The target is DsbC, a putative thiol:disulfide interchange protein from Helicobacter, possibly represented here by one domain. Its binding site spans several loops, a short strand and neighboring helices.

Target sequence: MRFFSGLFLALGLFFVGCKDDKKIDSNAFSSGKEMQQDAKDAAQNIDKKSYAGLEGVFQDTGDITANGKYLLLVFGKNNCSYCEKLKNDLKKHKDLQEELKKDFSPYYINISYEKTHNFSFSDHQSAKVMTSQLANNIYSIRVTPTLIFGEKDGKTILEIPGYVRPEEFQKILAFITEGSWKKAKDAKERMGLLRKYLN

Starting nanobody (VHH): QVQLVETGGGLVQPGGSLRLSCTASGFTFDNSLWNWVRQAPGKGLEWLSSISDFSDSGLYADSVKGRFTISRDNAKNTLYLQMNSLQPDDTAVYFCAKIVFFGFLDVETYWGQGTQVTVSS

All structures and binding effects here are computed, and none has been checked by experiment. Numbering runs sequentially along each chain, without an antibody scheme. Every substitution is in the binder and is made on the reference, the best design so far; it is dropped unless noted as carried forward.

## Design 1

p.Glu108Ser + p.Tyr110Leu alters CDR3, where Glu108 forms a salt bridge with target Arg2 and Tyr110 rests against target Met1. Prediction: a much worse binder. No reliable binding pose emerges. Losing the charge pair, the aromatic contact or both could be responsible.

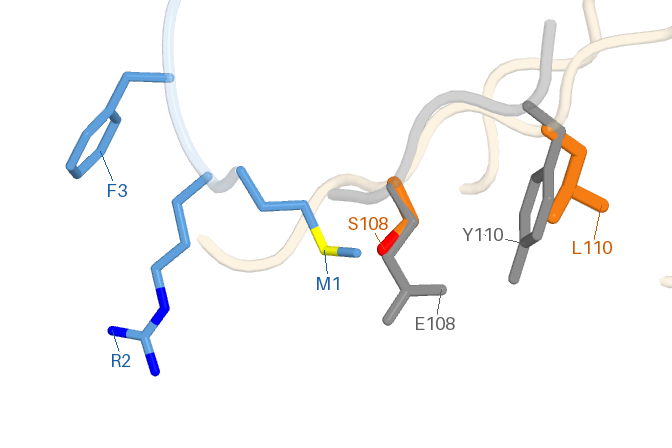
p.Glu108Ser + p.Tyr110Leu near Met1, Arg2 and Phe3, with old side chains gray, new ones orange and target residues blue. In every panel, a dashed line is a polar contact in that particular model; the discussion ignores those that don't recur across predictions.

## Design 2

p.Phe101Ala removes a CDR3 ring lying against target Val143 and Pro161. Entry note: this variant is predicted to bind far less tightly than the reference. Its placement is uncertain; a methyl group probably cannot cover this hydrophobic patch.

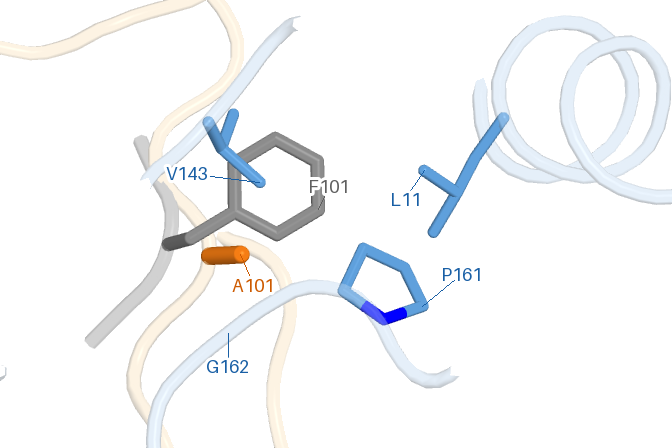
p.Phe101Ala overlaid on the reference pose, near target Val143, Pro161 and Gly162.

## Design 3

Evaluated p.Phe54Trp + p.Val107Phe. In CDR2, Phe54 nestles among target Lys77, Ile111, Ile141, Arg142 and Val143; Val107 in CDR3 has no stable contact. This binder is expected to bind much more weakly than the reference and has no dependable pose. Tryptophan may overfill the pocket, though neither substitution is isolated.

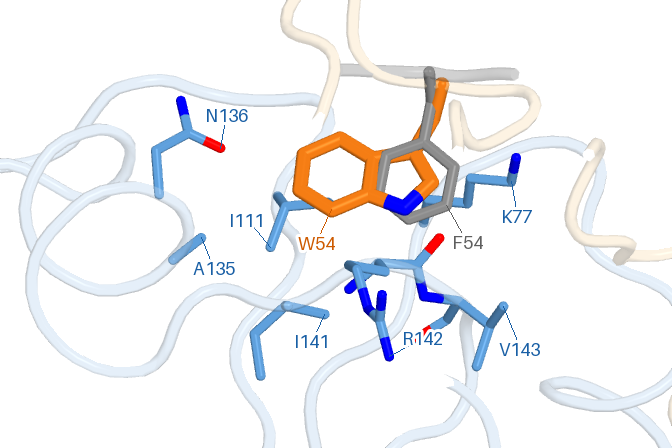
p.Phe54Trp among target Lys77, Ile111, Ile141 and Arg142.

## Design 4

p.Ser52Asp replaces a CDR2 serine touching target Arg142. Prediction: a far worse binder. The modeled complex is unreliable. Although aspartate can pair with arginine, this spot may lack the room or geometry for a carboxylate.

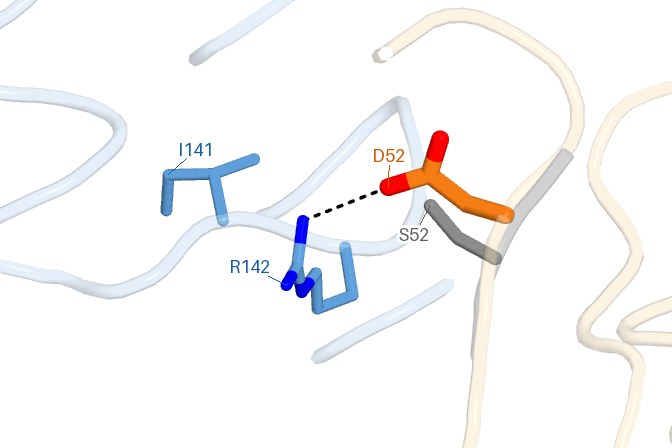
p.Ser52Asp beside target Ile141 and Arg142.

## Design 5

p.Phe54Trp + p.Phe104Ile changes the CDR2 pocket residue and a CDR3 ring contacting target Ile160, Pro161, Val164, Met191, Leu194, Arg195 and Leu198. Phe104 also shares a backbone hydrogen bond with target Tyr163. Entry note: predicted binding is much less tight than for the reference. No convincing pose results, and either replacement could fit its pocket poorly.

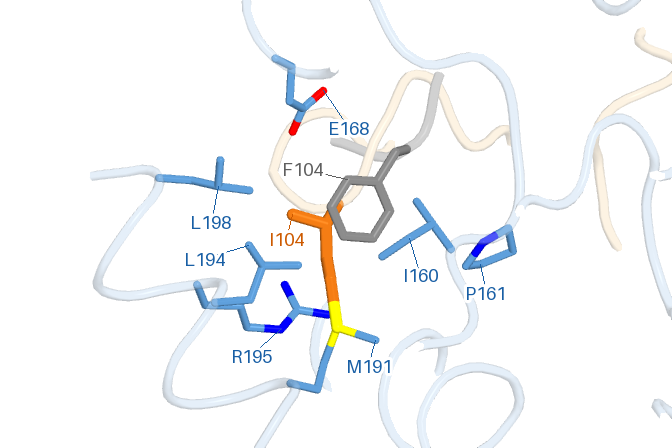
p.Phe104Ile among target Ile160, Pro161, Met191, Leu194 and Leu198.

## Design 6

Evaluated p.Asp30Leu + p.Asn31Tyr in CDR1. Asp30 grazes target Lys77, Asn79, Cys80 and Ser81, while Asn31 hydrogen-bonds to the backbone of target Thr144. Computed binding is far weaker than for the reference, with the orientation unresolved. Larger, less polar side chains may suit this polar edge badly.

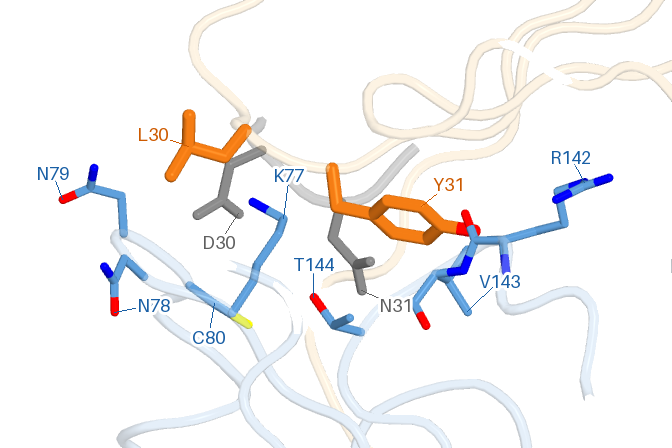
p.Asp30Leu + p.Asn31Tyr overlaid on the reference pose, near target Lys77, Asn79, Cys80 and Thr144.

## Design 7

p.Ser57Arg + p.Leu105Val replaces a CDR2 serine brushing target Arg142 and a CDR3 leucine against target Leu198. Prediction: a much worse binder. It cannot be placed with confidence. Repulsion between arginines and valine's shorter reach are both plausible causes.

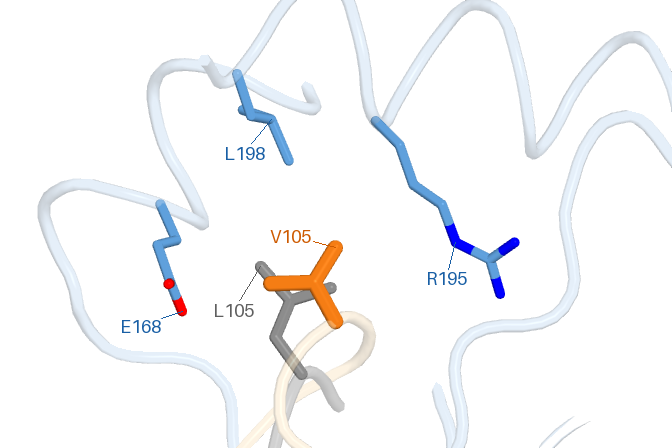
p.Leu105Val near target Glu168, Arg195 and Leu198.

## Design 8

p.Gly58Thr adds a side chain at a CDR2 position without lasting target contact. Entry note: this variant is expected to bind far less tightly than the reference. Its pose is uncertain, and contacts offer no explanation. The loop may need a backbone shape that favors glycine.

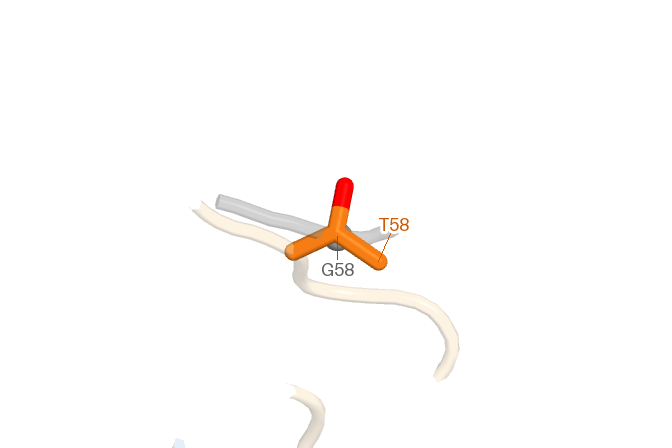
p.Gly58Thr, with no target residue close enough to draw.

## Design 9

Evaluated p.Leu33Phe in CDR1, where leucine leans on target Arg142. This binder is predicted to bind more strongly than the reference, and the substitution is carried forward.

The ring meets target Phe14 and Val143 as well as Arg142. The pose shifts: binder Ser55 gains a hydrogen bond to target Asn136, while binder Phe104 loses contact with target Arg195. A broad aromatic face may suit the arginine and its nonpolar neighbors, and the repositioning may also contribute.

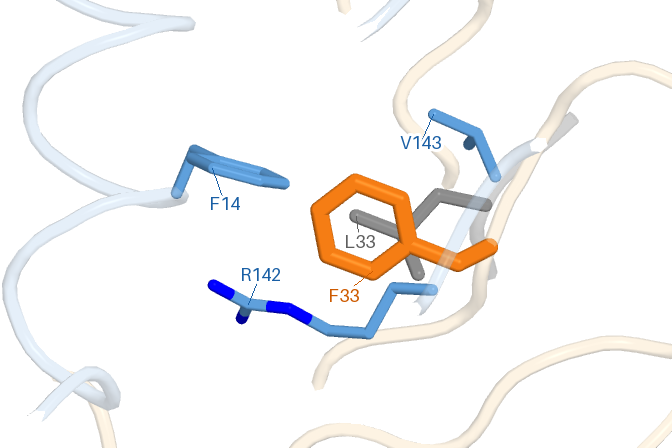
p.Leu33Phe beside target Phe14, Arg142 and Val143.

## Design 10

p.Ser52Asp + p.Phe104Leu changes the CDR2 serine against target Arg142 and the CDR3 ring in the target pocket around Ile160 and Leu194. Prediction: a far worse binder. No trustworthy pose appears. Aspartate alone is already costly in design 4, so leucine's effect remains unknown.

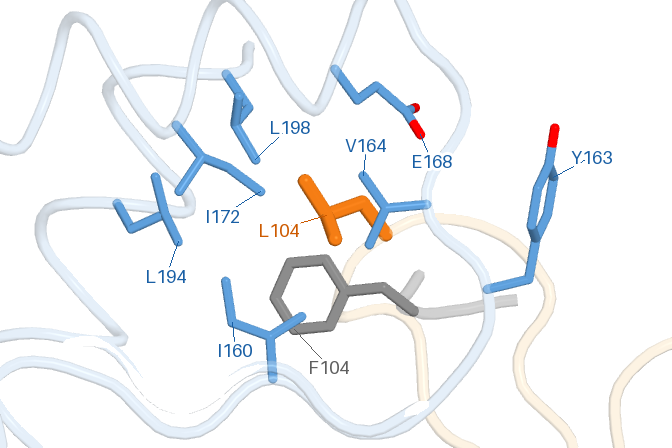
p.Phe104Leu among target Ile160, Tyr163, Val164, Leu194 and Leu198.

## Design 11

p.Asn31Trp enlarges a CDR1 residue now resting against target Tyr82. Entry note: modeled binding is much less tight than for the reference. The complex has no well-defined arrangement, perhaps because the indole is too bulky for this edge.

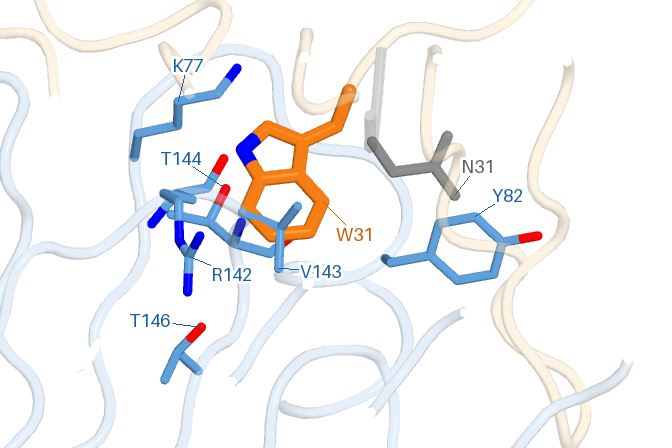
p.Asn31Trp overlaid on the reference pose, near target Lys77, Tyr82 and Thr144.

## Design 12

Evaluated p.Thr109Met in CDR3, where threonine skims target Ala10 and Leu13. This binder is expected to bind far more weakly than the reference, and its placement is doubtful. Such light contacts explain little; a short, beta-branched residue may help shape the loop.

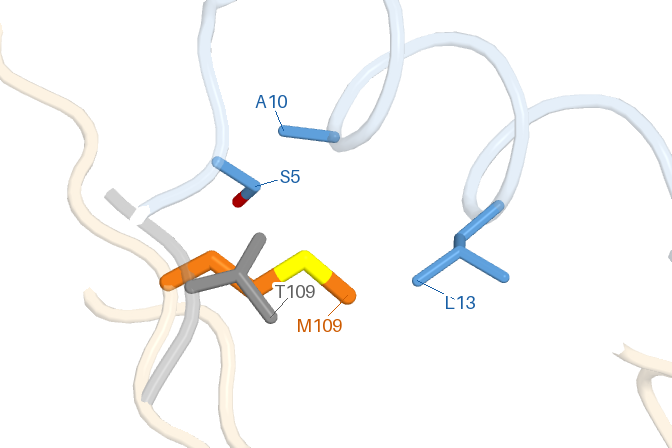
p.Thr109Met overlaid on the reference pose, near target Ser5, Ala10 and Leu13.

## Design 13

p.Gly103Ser + p.Thr109Val changes a CDR3 glycine grazing target Tyr163 and the threonine skimming target Ala10 and Leu13. Prediction: a better binder. Both substitutions join Phe33 in the reference.

Ser103 settles against target Tyr163, while Val109 only brushes target Phe3. Binder Phe104 regains target Arg195, and binder Leu105 reaches target Glu168. Serine may add useful contact surface, and valine, unlike methionine, keeps threonine's branched shape. Their contributions cannot be separated.

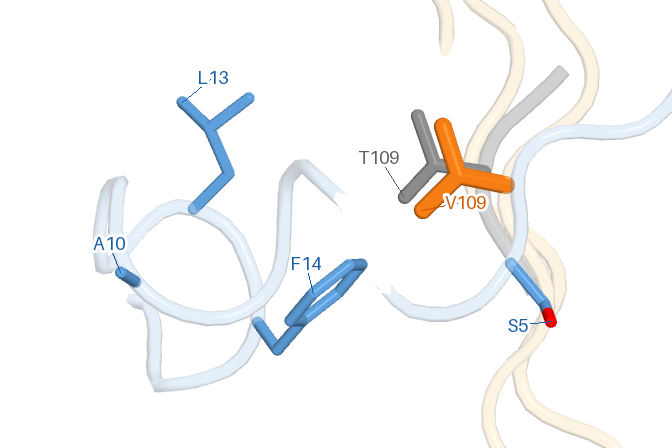
p.Thr109Val near target Ser5, Ala10, Leu13 and Phe14.

## Design 14

p.Phe33Leu + p.Ser57Gly reverts the CDR1 ring against target Arg142 and trims a CDR2 serine now grazing target Asn136. Entry note: this variant is predicted to bind far less tightly than the reference.

Leu33 still meets target Arg142, and Gly57 makes no steady contact. Binder Ser55 loses its hydrogen bond to target Asn136, and binder Leu59 and Phe101 separate from target Ser140 and Gly162, respectively. Ring loss or a looser CDR2 could underlie this.

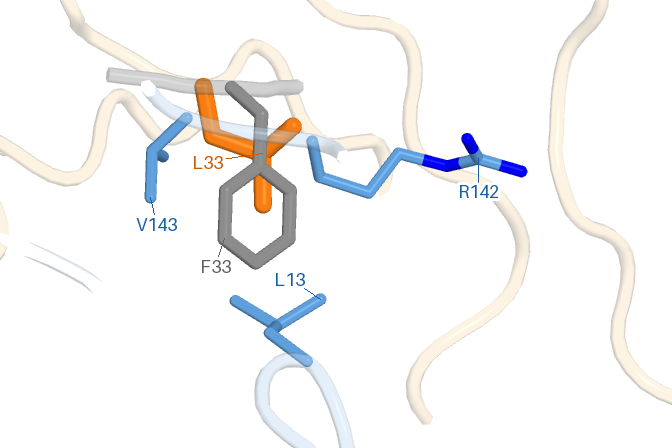
p.Phe33Leu near target Leu13, Arg142 and Val143.

## Design 15

Evaluated p.Phe33Leu alone, again removing the ring against target Arg142. Computed binding is much weaker than for the reference. Leucine keeps that contact, but binder Leu59 loses target Ser140. The reversion thus suffices for a large setback, suggesting that the flat ring seats the binder better.

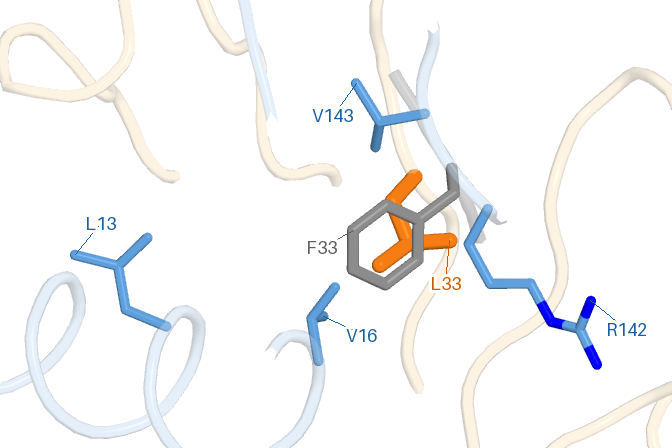
p.Phe33Leu near target Leu13, Val16, Arg142 and Val143.

## Design 16

p.Ser32Tyr enlarges a CDR1 serine lightly touching target Arg142 and Val143. Prediction: a much worse binder. Tyrosine touches the same residues just as lightly, so contacts do not explain the drop. Its bulk may strain CDR1.

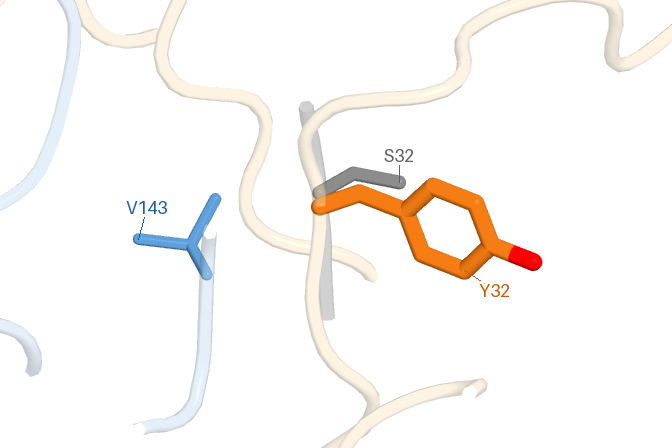
p.Ser32Tyr beside target Val143.

## Design 17

p.Ser57Ala removes the hydroxyl from the CDR2 serine grazing target Asn136. Entry note: this variant is expected to bind about as tightly as the reference, which stays unchanged. Alanine sits against target Asn136, and framework Trp111 gains contact with target Leu13, without evident benefit. The hydroxyl appears dispensable.

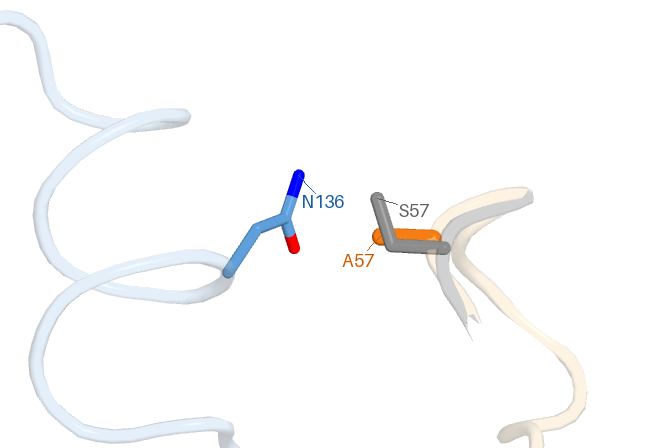
p.Ser57Ala beside target Asn136.

## Design 18

Evaluated p.Asp30Leu in CDR1, where aspartate now hydrogen-bonds to the backbone and side chain of target Ser81. This binder is predicted to bind far more weakly than the reference.

Leucine finds no stable contact. Binder Asn31 gains a hydrogen bond to the backbone of target Thr144, and the backbone of binder Phe102 gains one to target Tyr82. These apparently cannot replace the carboxylate's bonds.

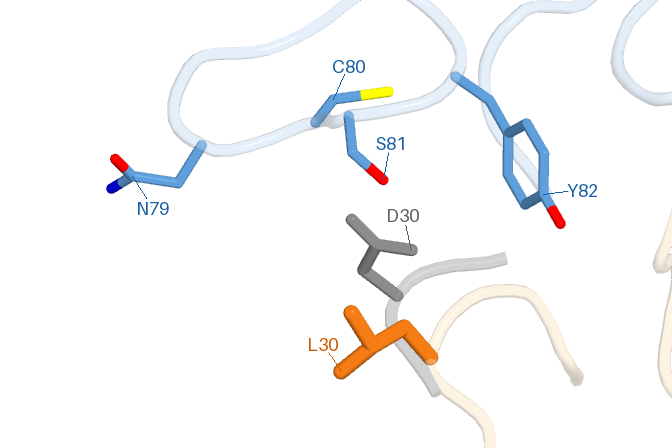
p.Asp30Leu near target Asn79, Cys80, Ser81 and Tyr82.

## Result and interface preferences

Design 13 is the best overall, carrying p.Leu33Phe + p.Gly103Ser + p.Thr109Val. It is predicted to bind far better than the start, with a confidently modeled interface.

Final sequence: QVQLVETGGGLVQPGGSLRLSCTASGFTFDNSFWNWVRQAPGKGLEWLSSISDFSDSGLYADSVKGRFTISRDNAKNTLYLQMNSLQPDDTAVYFCAKIVFFSFLDVEVYWGQGTQVTVSS

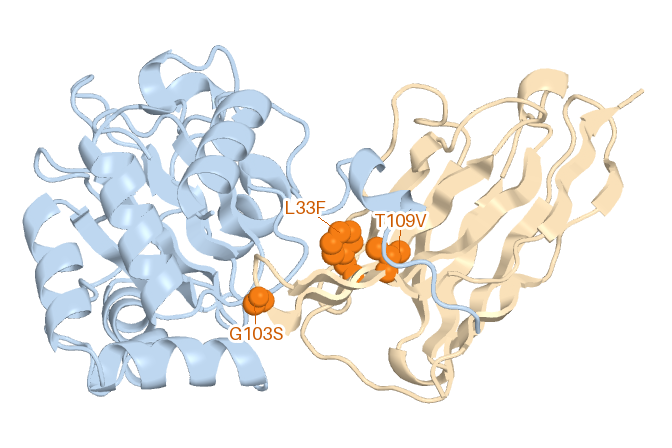
The whole final complex, with the target pale blue, the binder pale orange and side chains differing from the start as orange spheres.

The predictions favor an aromatic core. Binder Phe33 lies against target Arg142, and binder Phe101 covers target Val143 and Pro161; single substitutions support both rings. Binder Phe54 fills the target pocket around Ile111 and Ile141, and binder Phe104 the one around Ile160 and Leu194, although their replacements are tested only in pairs.

Around this core, the predictions favor a hydrogen-bond acceptor, binder Asp30, facing target Ser81. They also favor compact binder residues: Asn31, Ser32, Ser52, Gly58 and the pair Ser103 and Val109, with either serine or alanine at 57. They argue against large aromatics at 31 or 32, leucine at 30 or 33, aspartate at 52, threonine at 58, alanine at 101 and methionine at 109.